# A nanobody against a PaaI family thioesterase

Our target was a PaaI family thioesterase from Sulfobacillus. The site lay across several of its beta strands and an adjoining loop, a surface mixing charged side chains with small hydrophobic patches.

Target sequence: MASFDWDNNVCFVCGSDVPGLHLKFSGDSQEVRASAVINPPYQGFEGVVHGGILAGIVDDAMWHVIHQHDETLYPMTAELKVRYHAPARIGERLTVVGHLISFRRRLMVAEAVIEDADGGRLVSAEGRFMPPADA

Starting nanobody: DVQLQESGGGLVQAGGSLRLSCAASGSTISRYIAGWWRQAPGKEREFVARISTSRKKYLADSVKGRFTISIDSAENTLALQMNRLKPEDTAVYYCFAQRFNDYWGQGTQVTVSS

Binding was never measured, so every structure and outcome here is a computer prediction. A script made each variant from the best design so far, which I'll call the current lead. Numbering runs sequentially along each chain, without an antibody scheme. Mutated residues were always the nanobody's, and the residues they touched were the target's.

## CDR2, CDR3 and the strands they faced

We began with histidine in place of Thr53 and isoleucine in place of Lys56, both in CDR2. The threonine had hydrogen-bonded to target Glu115, and the lysine to the backbone of Ala117. This variant came out behind the starting design in the prediction. His53 kept the Glu115 bonds and lay against Val97 and Val113, while Ile56 touched the target loop without a hydrogen bond. Either the added bulk or the lost bond may have mattered.

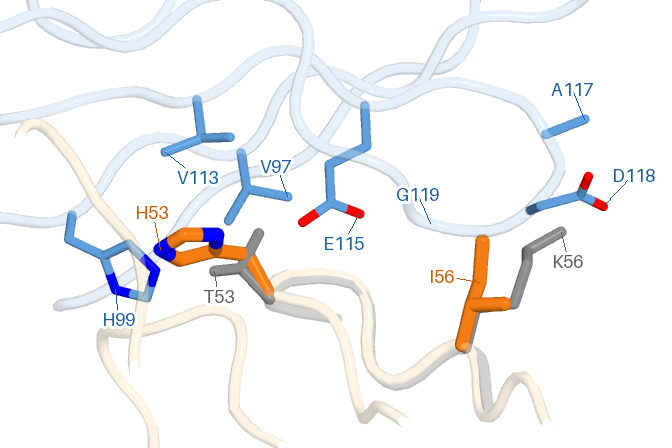
Histidine in place of Thr53 and isoleucine in place of Lys56 (old side chains gray, new orange), with target Val97, Glu115 and Ala117 in blue. Each close-up shows one of several predicted models, with close polar atoms joined by dashes; a bond that most other predictions lack is treated as absent in the text.

Next came valine in place of Ile33, proline in place of Ser54 and tyrosine in place of Asp102. Ile33 had rested on target Arg121, Asp102 had formed a salt bridge with it, and Ser54 had bonded to Glu115. The prediction put this variant far behind, with no reliable placement on the target. Proline lacks both a hydroxyl and a backbone NH, and tyrosine lacks the charge, so two polar anchors were probably lost.

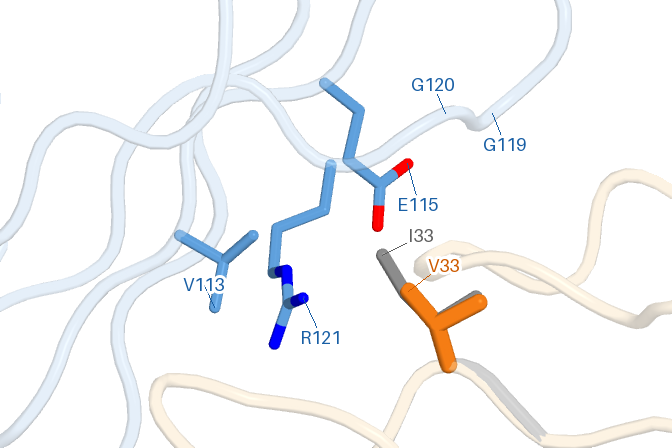
Valine in place of Ile33, overlaid on the earlier pose near target Glu115 and Arg121.

Another variant carried arginine in place of Ser52, tryptophan in place of Arg55 and threonine in place of Phe100. Ser52 had bonded to target Glu115, Arg55 had sat near the like-charged Arg33, and Phe100, in CDR3, had covered Lys81 to Arg83 and Ser124 to Glu126. It was expected to be a much weaker binder, and its position was uncertain. Crowding at 52 or losing the ring could have outweighed any relief of repulsion.

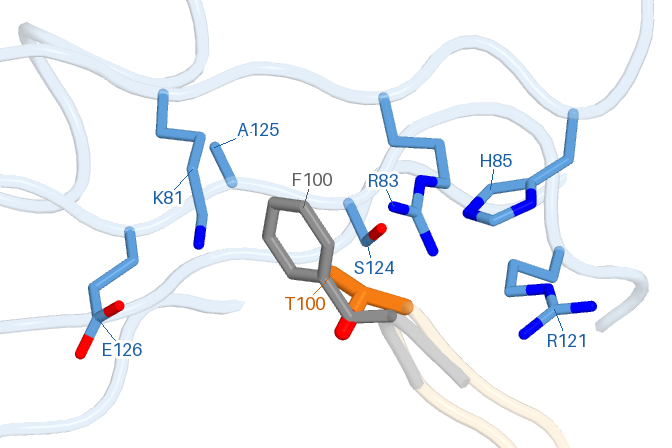
Threonine in place of Phe100, overlaid on the earlier pose near target Lys81, Arg83 and Glu126.

Within CDR3, we then had tyrosine in place of Gln98 and glycine in place of Arg99. The glutamine had touched target Arg121, while the arginine had made backbone hydrogen bonds and a salt bridge to Glu111. This pair came out ahead in the prediction and became the current lead. Tyr98 lay against Arg121, Gly99 only grazed the target, and Phe100 now reached Glu111. An aromatic ring suits an arginine neighbor, and glycine may have let the loop settle, but neither mutation was tested alone.

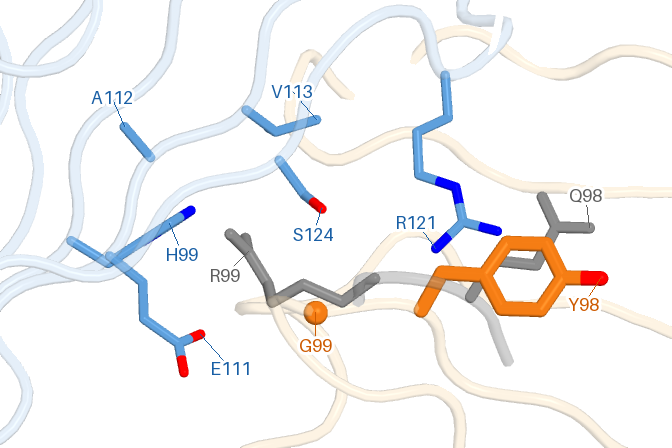
Tyrosine in place of Gln98 and glycine in place of Arg99, with target Glu111 and Arg121.

On that background came phenylalanine in place of Tyr58, which had leaned on target Asp118, and aspartate in place of Gly99, which had lain near Glu111. The variant fell far behind in the prediction and yielded no trustworthy complex. Repulsion between the new aspartate and Glu111 was one plausible cause.

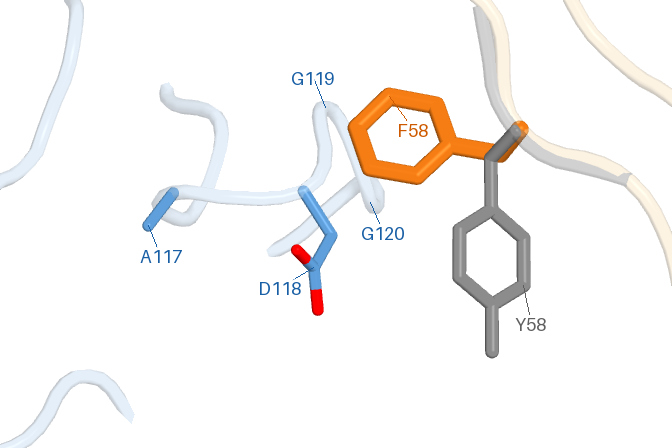
Phenylalanine in place of Tyr58, overlaid on the earlier pose beside target Asp118.

The next variant put tryptophan in place of each of Thr53, Tyr98 and Asn101, whose target partners had included Glu115, Arg121 and Arg83, respectively. Much weaker binding was expected, and the nanobody could not be placed with confidence. Three large rings were probably more than the interface could accommodate.

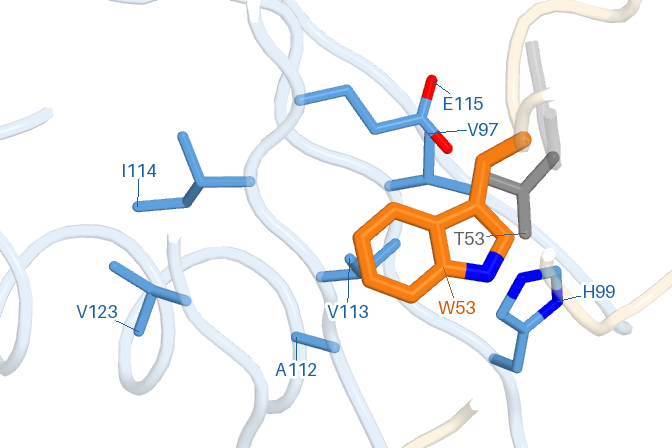
Tryptophan in place of Thr53, overlaid on the earlier pose near target Val97, Val113 and Glu115.

Then came isoleucine in place of Thr53, histidine in place of Phe100 and aspartate in place of Asn101. Thr53 had bonded to target Glu115, and the other two had held Arg83. This combination landed far behind in the prediction, without a dependable pose. Losing the hydroxyl at 53 or making the ring at 100 more polar may have contributed.

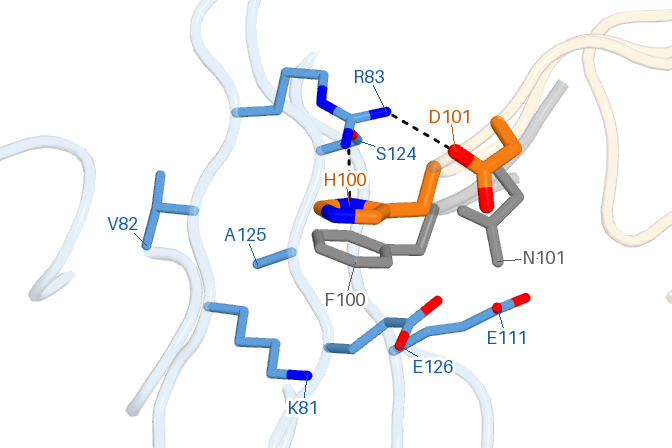
Histidine in place of Phe100 and aspartate in place of Asn101, with target Lys81, Arg83 and Glu126.

Another combined isoleucine in place of Ser54, phenylalanine in place of Tyr58 and arginine in place of Gly99. The old residues had respectively bonded to target Glu115, rested on Asp118 and skimmed Glu111. It was expected to be a far weaker binder. Arg99 regained its salt bridge and Phe58 lay along the target loop, but Ile54 could not bond to Glu115, and Phe100 lost touch with Glu111. The restored bridge apparently did not cover those losses.

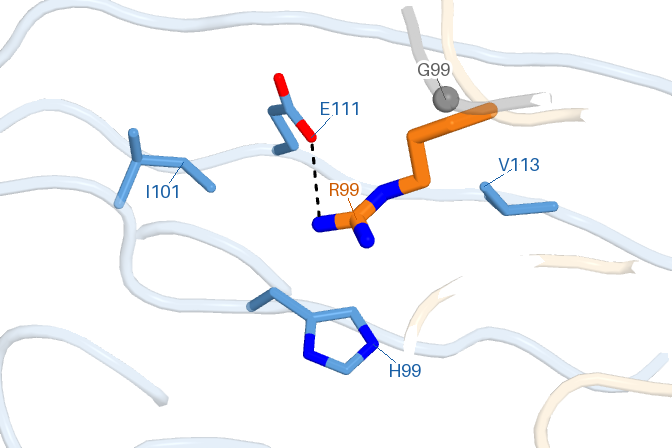
Arginine in place of Gly99, with target His99 and Glu111.

Histidine in place of Thr53 then appeared alone, where the threonine had bonded to target Glu115 and touched Val97 and Val113. It came out behind the current lead in the prediction. The histidine kept the backbone bonds, but its side chain bonded to target His99 instead of Glu115, and nanobody Arg55 came near the like-charged Arg33. The larger ring may have nudged CDR2 out of position.

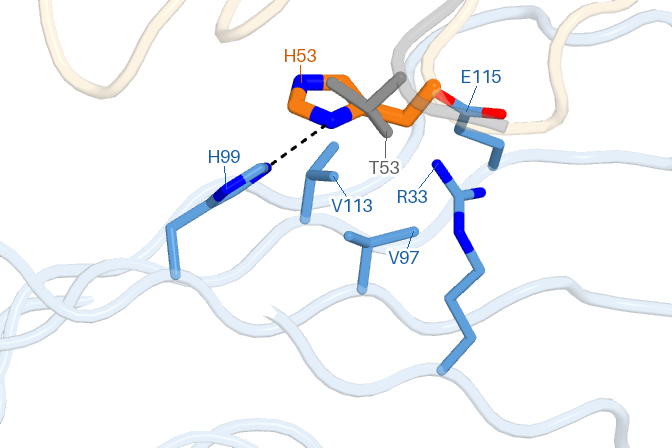
Histidine in place of Thr53, with target Arg33, His99 and Glu115.

Another single mutation put aspartate in place of Phe100, whose ring had lain among target Lys81, Arg83, Glu111 and Glu126. The prediction left it far behind, with no settled pose. Those long target side chains offer carbon stems for a ring to rest on, and aspartate probably gave up that packing while bringing negative charge near two glutamates.

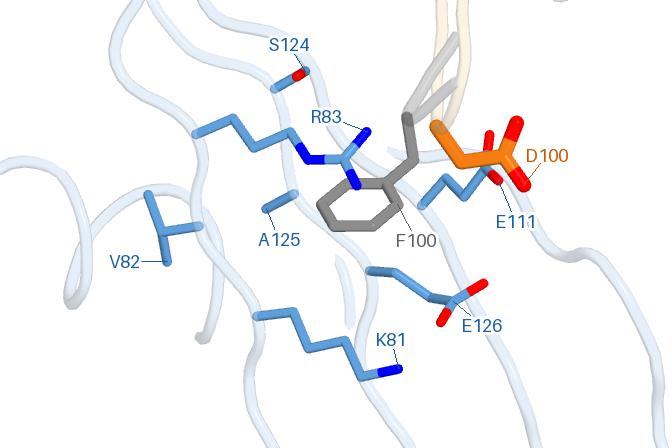
Aspartate in place of Phe100, overlaid on the earlier pose near target Arg83, Glu111 and Glu126.

## The target loop and neighboring Glu115

Back in CDR2, we had tyrosine in place of Arg50 together with histidine in place of Thr53. Arg50 had bonded to the backbone of target Asp118 and Gly119, and Thr53 to Glu115. This was expected to be a much weaker binder, and no convincing complex emerged. Since the histidine alone had cost less, losing arginine's hold on the loop probably added to the damage.

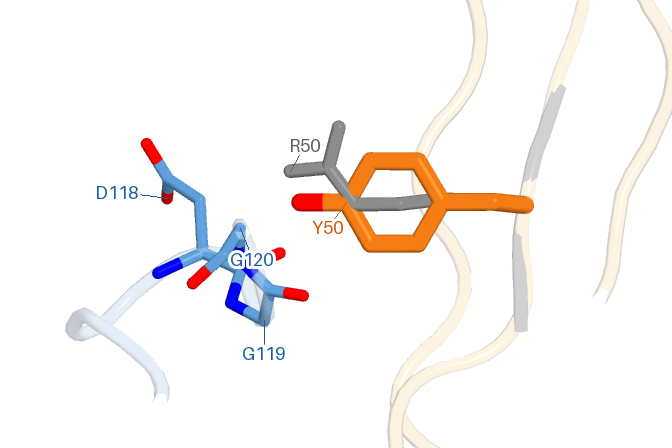
Tyrosine in place of Arg50, overlaid on the earlier pose beside target Asp118 and Gly119.

In CDR1 came threonine in place of Ile33, which had pressed against target Glu115 and Arg121. The variant came out ahead in the prediction and was carried forward as the current lead. Thr33 made hardly any contact, yet nanobody Ser54 regained a backbone bond to target Arg33, and Lys56 gained a hydrogen bond to Thr95. A smaller, more polar residue beside those charges may have let CDR2 sit more snugly.

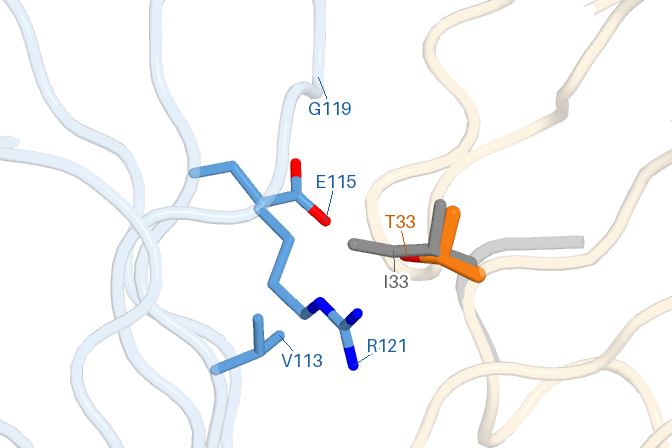
Threonine in place of Ile33, with target Glu115 and Arg121.

Next was asparagine in place of Ser52, which had bonded to target Glu115 and nestled against Gly119. With this one mutation, the design dropped far behind in the prediction and had no clear placement. Asparagine can also donate hydrogen bonds, so size or geometry was the likely problem.

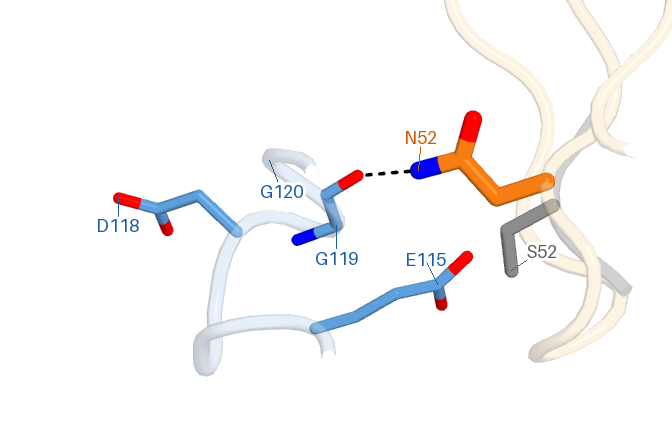
Asparagine in place of Ser52, with target Glu115 and Gly119.

Valine in place of Arg50 and tryptophan in place of Ser52 followed, changing residues that had bonded to the target loop's backbone and to Glu115. Binding was expected to be far weaker, and the pose was unresolved. Valine's side chain cannot donate hydrogen bonds, and tryptophan probably overfilled the serine's space.

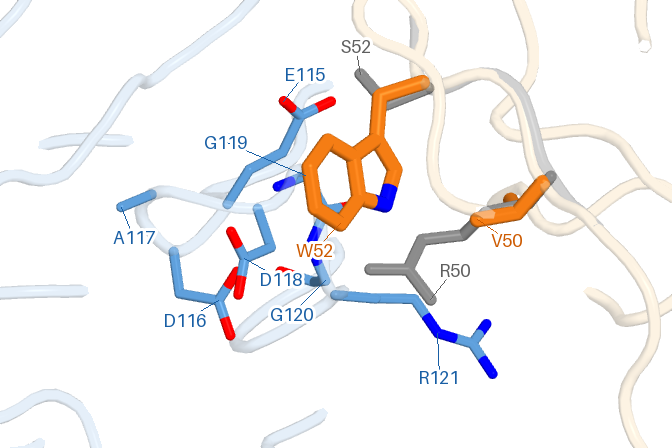
Valine in place of Arg50 and tryptophan in place of Ser52, overlaid on the earlier pose near target Glu115, Asp118 and Gly119.

## CDR1 and the flanks of the site

We then had tyrosine in place of Arg31 and alanine in place of Arg50. Arg31 had lain on target His99 and Ile101 and bonded to the backbone of Leu100, while Arg50 had held the loop. The prediction placed this variant far behind, without a credible complex. Removing two long donors to the target backbone was a likely cause, though their shares could not be separated.

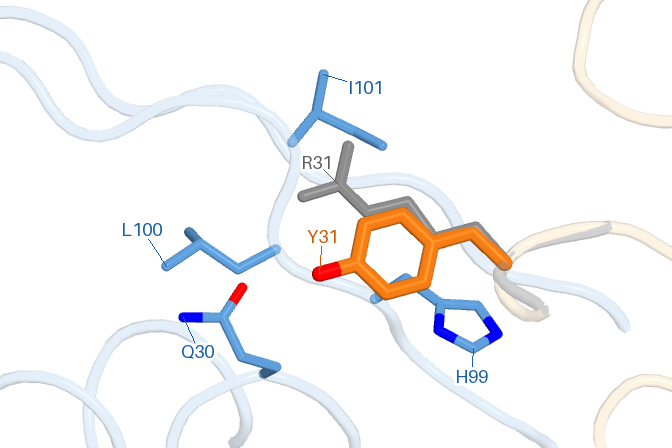
Tyrosine in place of Arg31, overlaid on the earlier pose near target His99, Leu100 and Ile101.

Another variant brought arginine in place of Ser30, phenylalanine in place of Tyr32 and phenylalanine in place of Tyr58. Ser30 had only brushed target Glu31 and His99, Tyr32 had lacked a consistent partner, and Tyr58 had rested on Asp118. It was expected to be a stronger binder and became the current lead. The contacts were essentially unchanged and did not explain the gain.

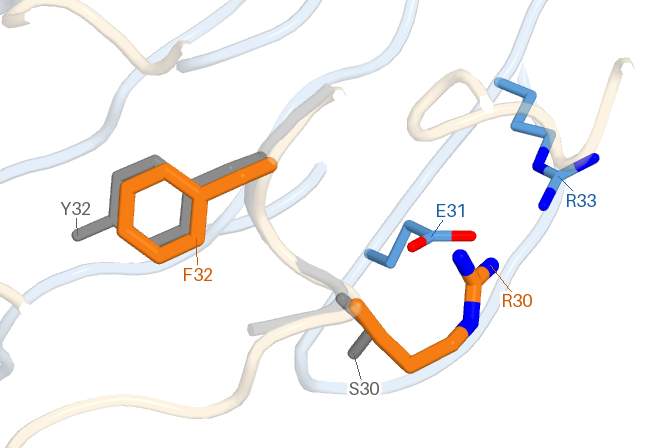
Arginine in place of Ser30 and phenylalanine in place of Tyr32, with target Glu31 and Arg33.

Then came asparagine in place of Ser52, arginine in place of Lys56 and methionine in place of Tyr98. Ser52 had bonded to target Glu115, Lys56 had bonded to Thr95, and Tyr98 had lain on Arg121. This variant came out far behind in the prediction, with its position in doubt. The asparagine had done as much alone, so it may have sufficed here.

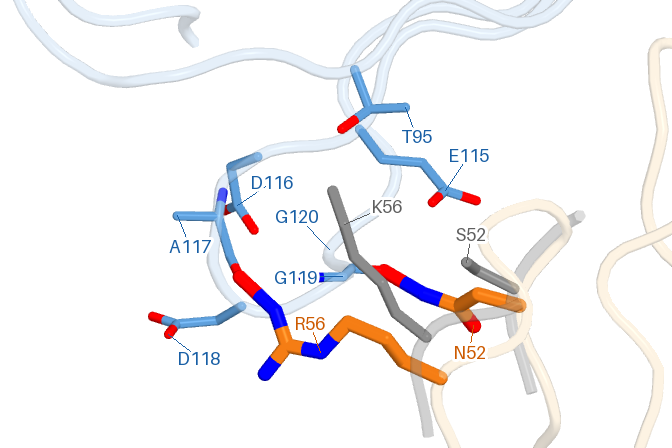
Asparagine in place of Ser52 and arginine in place of Lys56, with target Thr95, Glu115 and Gly119.

## The whole interface

The best design overall carried arginine in place of Ser30, phenylalanine in place of both Tyr32 and Tyr58, threonine in place of Ile33, tyrosine in place of Gln98 and glycine in place of Arg99. It came out far ahead of the start in the prediction, with a confidently modelled interface.

Final sequence: DVQLQESGGGLVQAGGSLRLSCAASGSTIRRFTAGWWRQAPGKEREFVARISTSRKKFLADSVKGRFTISIDSAENTLALQMNRLKPEDTAVYYCFAYGFNDYWGQGTQVTVSS

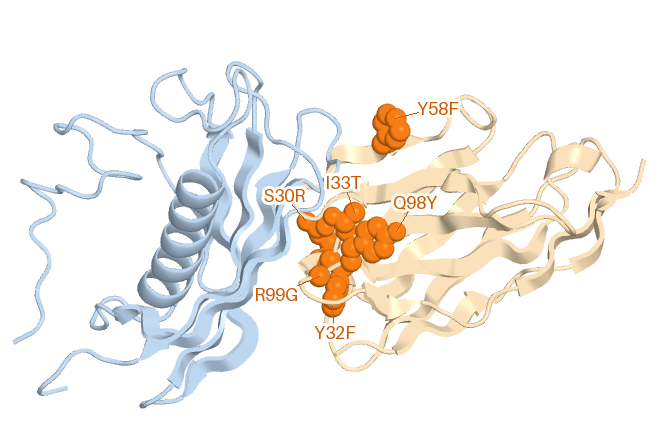
The final complex, with the target pale blue, the nanobody pale orange and side chains differing from the start as orange spheres.

So what did this target want? The predictions favored small hydroxyl residues at nanobody positions 52 to 54, gathered around target Glu115, and phenylalanine at 100, lying across the strands. Single mutations supported this at 52, 53 and 100. With less direct evidence, they favored arginine at 50 to hold the target loop's backbone. The best design also kept Arg31 against target His99, Lys56 along the loop, Asn101 bonded to Arg83 and Asp102 paired with Arg121.

Around those anchors, the predictions favored a small polar residue at nanobody position 33, and tyrosine at 98 together with glycine at 99, even at the cost of some direct contacts. They disfavored added bulk at 52 or 53, a negative charge at 100, and combinations that removed Arg50 or Ser54.